# Designing a minibinder for RimI

The target is ribosomal protein S18 acetylase RimI from Bacteroidota.

Target sequence: MKIRAYQSTDQAAVMELLRLNTPTYFAPEESQDLRYYLDNEREYYFVVEENGTVVGCGGFNCADCPPDTAKISWDIFHPDSQGKGLGTALLKYRLEQLQAMGICNVVVRTSQLVYCFYEKLGFKLVYQQPNYWAEGFDLYQMLLILEQTPFDTH

Starting binder: MSELIKQILERLSPVFSDEQLAAVAELLEGWDDDFLRRFLRKINSLSDSDMRRFIRWLFGDAIYLEDGEDEDDPRRR

Structure prediction before any mutation:
């Protein structure tokens, strides 16, 4: 398993990951939102490869967030790759980068279908709104506050 | 209402209405004490202006009781 930066040549693979998770976890209309994000709003975005095949993706954004705050963005994993800890590995990879950047407030906007994954990693539900993404797909907005360690323990 | 929630609401009171504070209080009831302490420390470290921006951004529509607060929130995962 390898985590690397997204490049524009990955767009078709990432859109395929979304298609494979639709309608189970995403509404059909969200495909245009992801395409717009990848073309226009991406800041730090990554793909997960297994044997040269993109099997997951996710990133984070800071520009439109309050100080010391980032949003986890567009986590999508191949259905056949679930249960292997890839989502946890990618999230921890990003949290380490955010902590090194001095960011301590991490937000994710997910759904009632997926929120337990983030909850197990310490995110707490802040707010929910029924049918926010589409009919049957609720917003679950969650917050993680990273502690700043005063000392590095080598 | 827990003492930690009262302290959070007191910190928010310079920049939010009583109605907005009531909405926040309901959302905080689901949080455990350790998370409430971390949150209180975070908002105490901010200026009033930065705190208002953070809370407004974080709680979004839950504390917007006035229509007209808009924004084109292109639904983002």
């Amino acid at each position: 398993m390898k985590i690397r930066a997204y490049q524009s040549t990955d767009q078709a693979a990432v859109m395929e990951l979304l298609r494979l998770n639709t309608p189970t976890y995403f509404a059909p209309e969200e495909s245009q939102d992801l395409r717009y994000y990848l073309d226009n709003e991406r800041e730090y975005y990554f793909v997960v490869e297994e044997n040269g095949t993109v099997v997951g993706c996710g990133g984070f954004n800071c520009a439109d967030c309050p100080p010391d705050t980032a949003k986890i963005s567009w986590d999508i994993f191949h259905p056949d790759s679930q249960g292997k800890g890839l989502g946890t590995a990618l999230l921890k990879y990003r949290l380490e980068q955010l902590q090194a950047m001095g960011i301590c407030n991490v937000v994710v906007r997910t759904s009632q279908l997926v929120y337990c994954f983030y909850e197990k990693l310490g995110f707490k539900l802040v707010y929910q709104q029924p049918n926010y993404w589409a009919e049957g797909f609720d917003l679950y907005q969650m917050l993680l506050i990273l502690e700043q360690t005063p000392f590095d323990t080598h | 209402m827990s003492e930690l929630i009262k302290q959070i609401l007191e910190r928010l009171s310079p920049v939010f209405s009583d109605e907005q504070l009531a909405a926040v209080a309901e959302l905080l009831e689901g949080w455990d004490d350790d998370f409430l302490r971390r949150f209180l420390r975070k908002i105490n470290s901010l200026s009033d202006s930065d705190m208002r921006r953070f809370i407004r951004w974080l709680f979004g529509d839950a504390i917007y009781l006035e229509d007209g607060e808009d924004e084109d929130d292109p639904r983002r995962r």

All structures and binding effects described here are computed predictions, and none has been measured.

## The binder's tail and the target's strands

What do Met51→Ala + Arg75→Asp do to the starting binder? Predicted binding is about the same, so the start remains the baseline, the best design so far. Neither side chain at binder position 51 makes steady contact. In the tail, Asp75 trades arginine's packing against target Trp133 for a salt bridge with target Arg109.

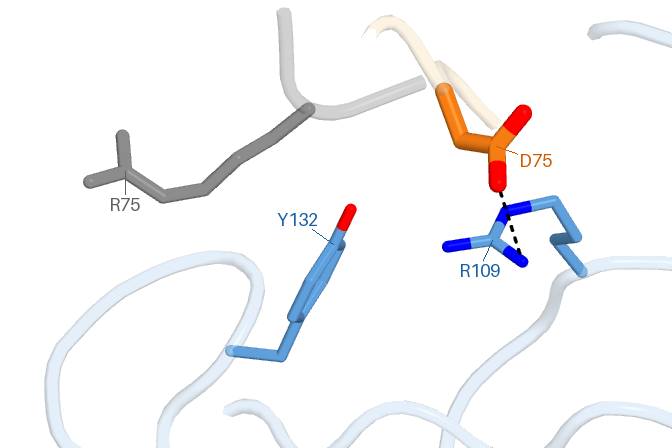
Arg75→Asp near target Arg109 and Tyr132, with the old binder laid onto the new pose (old side chain gray, new orange, target blue). Each close-up shows one of several predicted models, with close polar atoms joined by dashes; the discussion ignores those that don't recur across predictions.

How about Phe59→Asn + Pro74→Phe? This variant also ranks level and is set aside. Binder Phe59 rests on target Val126, whereas Asn59 lies against target Tyr127, and Phe74 finds no lasting partner. New contacts from binder residues 60, 63 and 64 may offset the lost hydrophobic packing.

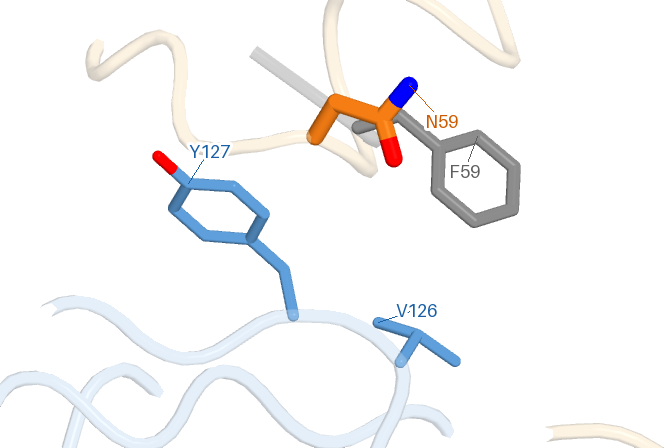
Phe59→Asn beside target Val126 and Tyr127.

Does Phe35→Ser + Arg53→Ile change the picture? The pair is expected to reduce affinity. From the binder's third helix, Phe35 covers target Lys124, Leu143 and Ile145, while small, polar serine reaches only Lys124. Binder Arg53 merely grazes the target, so uncovering the hydrophobic patch is the likelier cause.

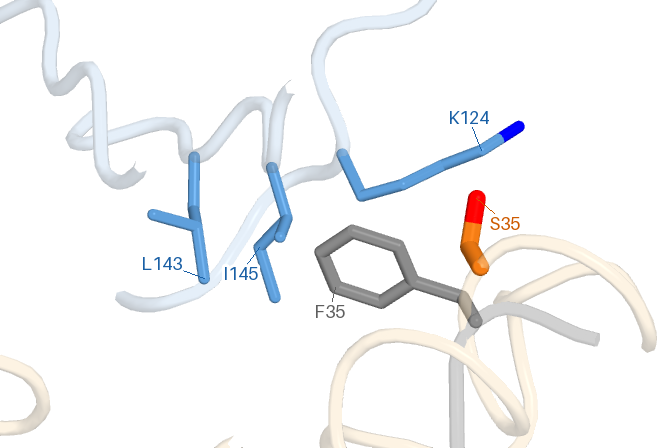
Phe35→Ser with target Lys124, Leu143 and Ile145.

What follows from Asp32→Tyr + Leu58→Ile? Predicted binding is much weaker. Binder Tyr32 gives up the salt bridge to target Lys124. Ile58 keeps leucine's packing on target Val126 and Leu143 and its backbone hydrogen bond to target Gln141. The lost charge pair is the obvious suspect, though isoleucine's branching may also suit the binder's fourth helix poorly.

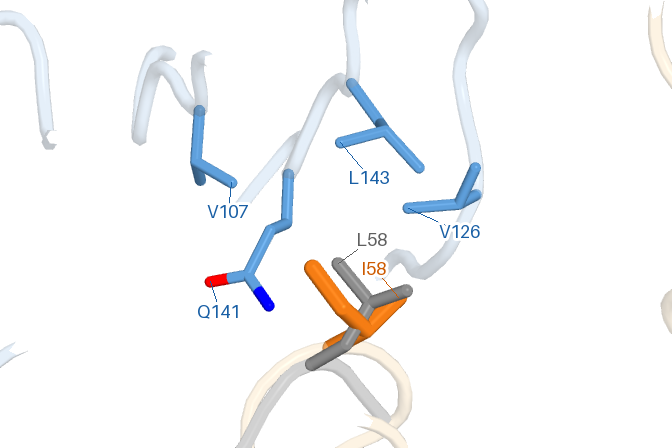
Leu58→Ile among target Val107, Val126, Gln141 and Leu143.

## Around the target's Pro66–Asp68 loop

How does the binder fare with Asp50→Tyr + Phe54→Tyr + Arg76→His? It ranks far lower. Binder Tyr50 stays clear of the target, and Tyr54 gains a hydrogen bond to target Asn105 but leaves target Pro66. Shorter and mostly neutral, His76 loses arginine's salt bridge to target Glu41. Either loss could contribute.

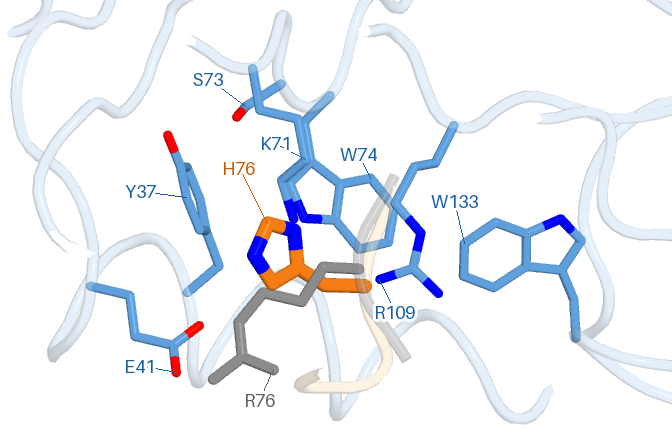
Arg76→His near target Glu41, Lys71, Trp74, Arg109 and Trp133.

And with Lys42→Tyr + Asp50→Val + Pro74→Tyr? This variant is predicted to bind more tightly, and all three substitutions enter the baseline. Binder Lys42 forms a salt bridge with target Asp68. Tyr42 instead hydrogen-bonds to the target's Asp68, Asn105 and Pro67 backbone, and packs against target Asp68, Cys104 and Asn105. Binder Val50 has no steady contact and Tyr74 only brushes target Tyr132, so the gain probably comes from Tyr42, whose ring and hydroxyl suit this partly polar site.

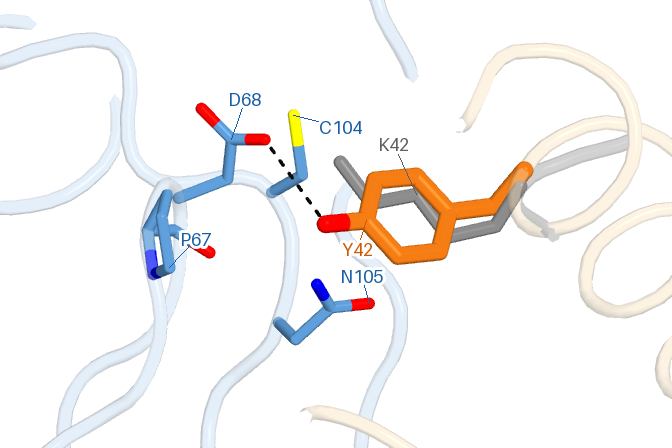
Lys42→Tyr with target Pro67, Asp68, Cys104 and Asn105.

## The face formed by target Lys124, Val126 and Leu143

What happens with Trp31→Asn + Phe35→Tyr + Phe54→Thr? Together they are expected to hurt badly. Binder Asn31 loses tryptophan's packing on target Val126 and its hydrogen bond to the target's Leu125 backbone. Tyr35 hydrogen-bonds to the backbone of target Leu143 instead of packing on that residue, and Thr54 keeps target Pro66 but loses Asn105. Binder Asp32's salt bridge disappears too, so the cost may be widely shared.

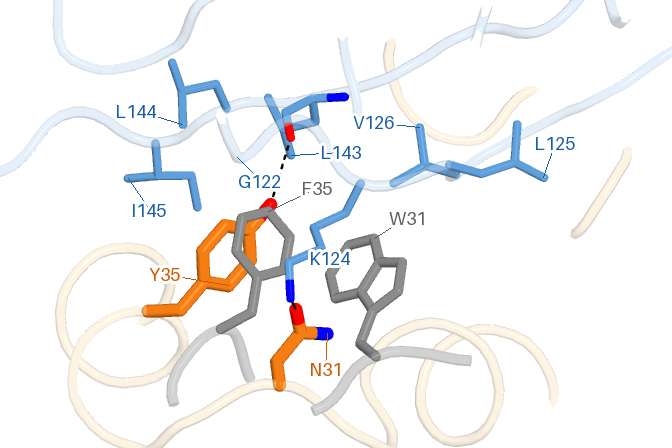
Trp31→Asn and Phe35→Tyr along target Lys124, Leu125, Val126, Leu143 and Ile145.

Where does Asp32→Ser + Phe59→Ile + Tyr74→Glu rank? It ranks lower than the baseline. Binder Ile59 still touches target Val126, and Glu74, like the tyrosine, hardly meets the target. Ser32 cannot form the salt bridge with target Lys124, which again suggests that a negative charge is useful here.

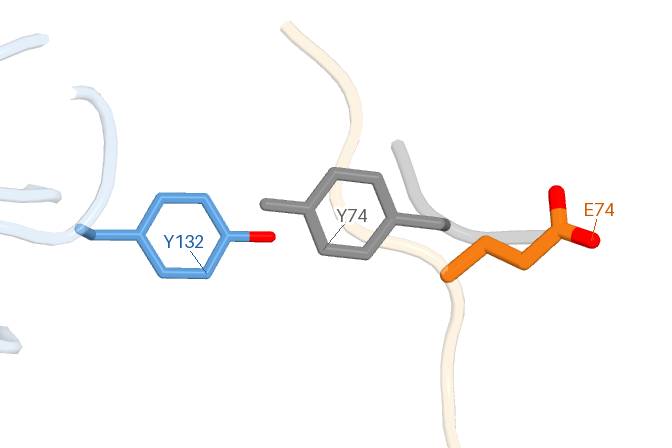
Tyr74→Glu near target Tyr132.

What comes of Phe35→Met + Leu58→Arg + Arg76→Leu? Predicted binding is far weaker, and the binder cannot be placed reliably, so its new contacts are unknown. Arg58 would bring a charge where leucine meets the target's hydrophobic Val126 and Leu143. That is a plausible cause, though the other substitutions cannot be ruled out.

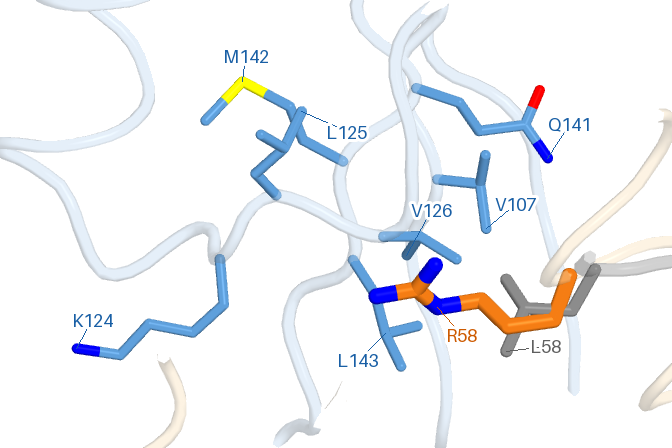
Leu58→Arg near target Val126, Gln141 and Leu143, with the variant laid onto the baseline's pose.

## The binder's third helix and tail

What is the effect of Tyr42→Phe + Arg76→His? The pair is expected to reduce affinity sharply. Without the hydroxyl, binder Phe42 still packs on target Cys104 and Asn105 but loses all of tyrosine's hydrogen bonds. His76 trades a backbone hydrogen bond to target Lys71 for contacts with target Tyr37, Glu41 and Trp74. The missing hydroxyl probably matters, but His76 also appeared in an earlier low-ranking variant.

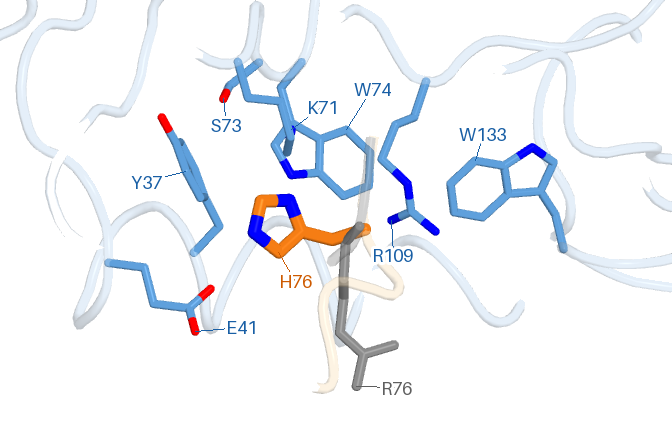
Arg76→His among target Tyr37, Glu41, Lys71 and Trp74.

How do Phe39→Gln + Tyr42→Leu + Tyr74→Thr turn out? The variant ranks far lower, with no dependable model of the complex. Binder Gln39 puts a polar amide where phenylalanine covers target Leu143 and Ile145, and Leu42 cannot supply tyrosine's hydrogen bonds. Both seem likelier causes than the change at peripheral position 74.

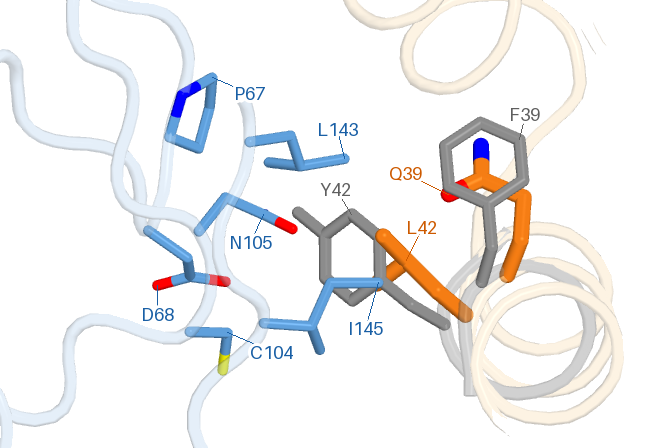
Phe39→Gln and Tyr42→Leu with target Pro67, Asp68, Asn105, Leu143 and Ile145.

What about Val50→Asp + Arg75→Asp? Predicted binding is stronger, and this variant becomes the baseline. Binder position 50 regains its original residue, still without steady contact. In the outgoing baseline, Arg75 holds its positive charge close to target Arg109, and Asp75 removes that repulsion while only skimming the target. Such relief may depend on the tail's position, since the earlier variant carrying Asp75 ranked level.

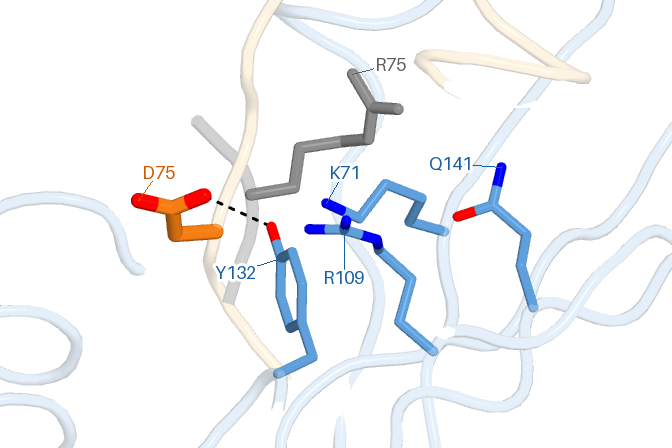
Arg75→Asp near target Lys71, Arg109, Tyr132 and Gln141.

## The margins and the central helix contacts

Does Leu46→Phe + Met51→Ala make a difference? The variant is predicted to bind far more weakly. Binder Phe46 gains packing on target Pro67, while Ala51 stays out of contact. Meanwhile, binder Tyr42 loses its hydrogen bond to target Asp68 and gains one to Thr69. Ala51 was tolerated in an earlier pairing, so the bulkier Phe46 may be disturbing the fit, though the contacts do not explain so large a drop.

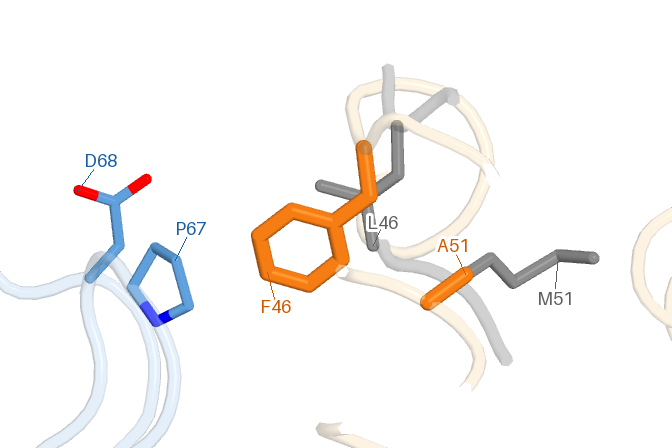
Leu46→Phe and Met51→Ala, shown with target Pro67 and Asp68.

What do Phe54→Tyr + Ala62→Ile + Arg77→Asn bring? They are expected to hurt. Binder Tyr54 keeps its packing this time and hydrogen-bonds to target Asn105, while Ile62 loses touch with target Tyr127. The broadest loss is at the binder's tip. Arg77 packs on target Phe26, Trp74 and Trp133 and pairs with target Glu30, whereas Asn77 touches only target Tyr37. A long, positive side chain appears to suit this aromatic, acidic site.

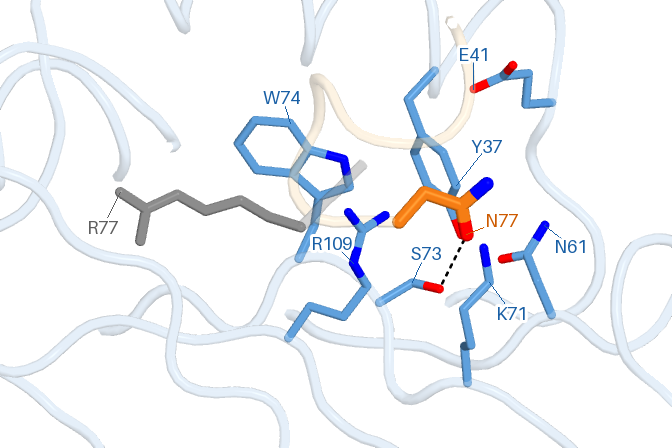
Arg77→Asn near target Tyr37, Glu41, Lys71 and Trp74.

How does Leu27→Gln + Phe35→Met + Asp75→Ser compare? Predicted binding is essentially unchanged, and the baseline stays. Binder residue 27 shifts from target Tyr127 to Val126, and Ser75 remains as peripheral as aspartate. Met35 covers the same target patch as phenylalanine and also reaches target Leu144, suggesting that hydrophobic bulk matters more here than a ring.

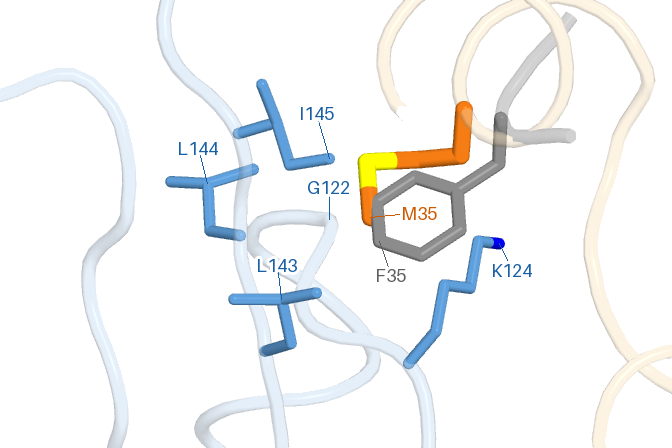
Phe35→Met against target Lys124, Leu143, Leu144 and Ile145.

What results from Trp57→Leu + Arg76→Phe? The variant ranks lower. Binder Trp57 spans target Cys65, Pro66, Thr69 and Val107 and hydrogen-bonds to the target's Asp64 backbone. Of these partners, leucine keeps only Pro66. Phe76 finds new packing, including target Tyr37 and Trp74, but forfeits the salt bridge to target Glu41. Either loss may outweigh that packing.

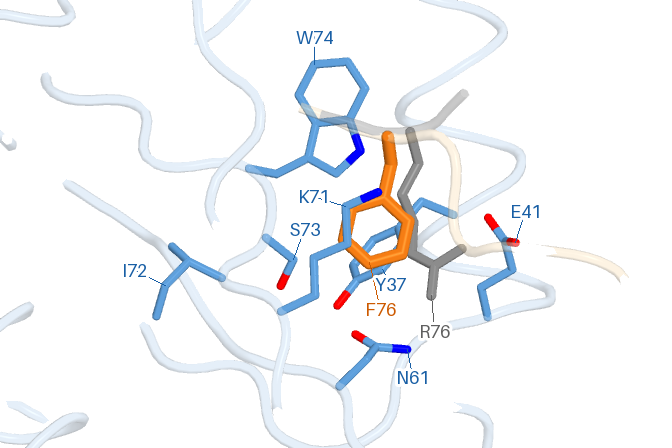
Arg76→Phe among target Tyr37, Glu41, Asn61, Lys71, Ser73 and Trp74.

## What RimI asks of a binder

The best design carries Lys42→Tyr + Pro74→Tyr + Arg75→Asp. It ranks far higher than the start, and its interface is modelled with confidence.

Final binder: MSELIKQILERLSPVFSDEQLAAVAELLEGWDDDFLRRFLRYINSLSDSDMRRFIRWLFGDAIYLEDGEDEDDYDRR

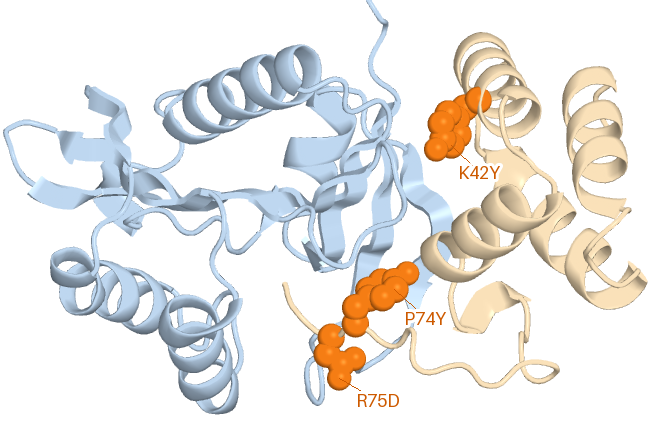
The final complex, with the target pale blue, the binder pale orange and side chains that differ from the start as orange spheres.

Because substitutions came in groups, the role of each position is an inference. The predictions favor hydrophobic cover for target Val126, Leu143 and Ile145, supplied by binder Trp31, Phe35, Phe39 and Leu58, with methionine tolerated at 35. Around the target's Asp64–Asp68 loop, they favor binder Phe54 for packing, and Tyr42 and Trp57 for packing combined with hydrogen bonds.

They also favor complementary charges: binder Asp32 with target Lys124, Arg76 with target Glu41, and Arg77 with target Glu30 and its aromatic neighbors. Binder Arg38 pairs with target Glu147 but was never varied. At binder position 75, near target Arg109, aspartate or serine looks suitable, while positions 59 and 74 appear more forgiving.

The predictions argue against shrinking the binder's aromatic anchors, placing polar or charged groups on the target's hydrophobic patch, removing Tyr42's hydroxyl, or adding bulk at binder position 46.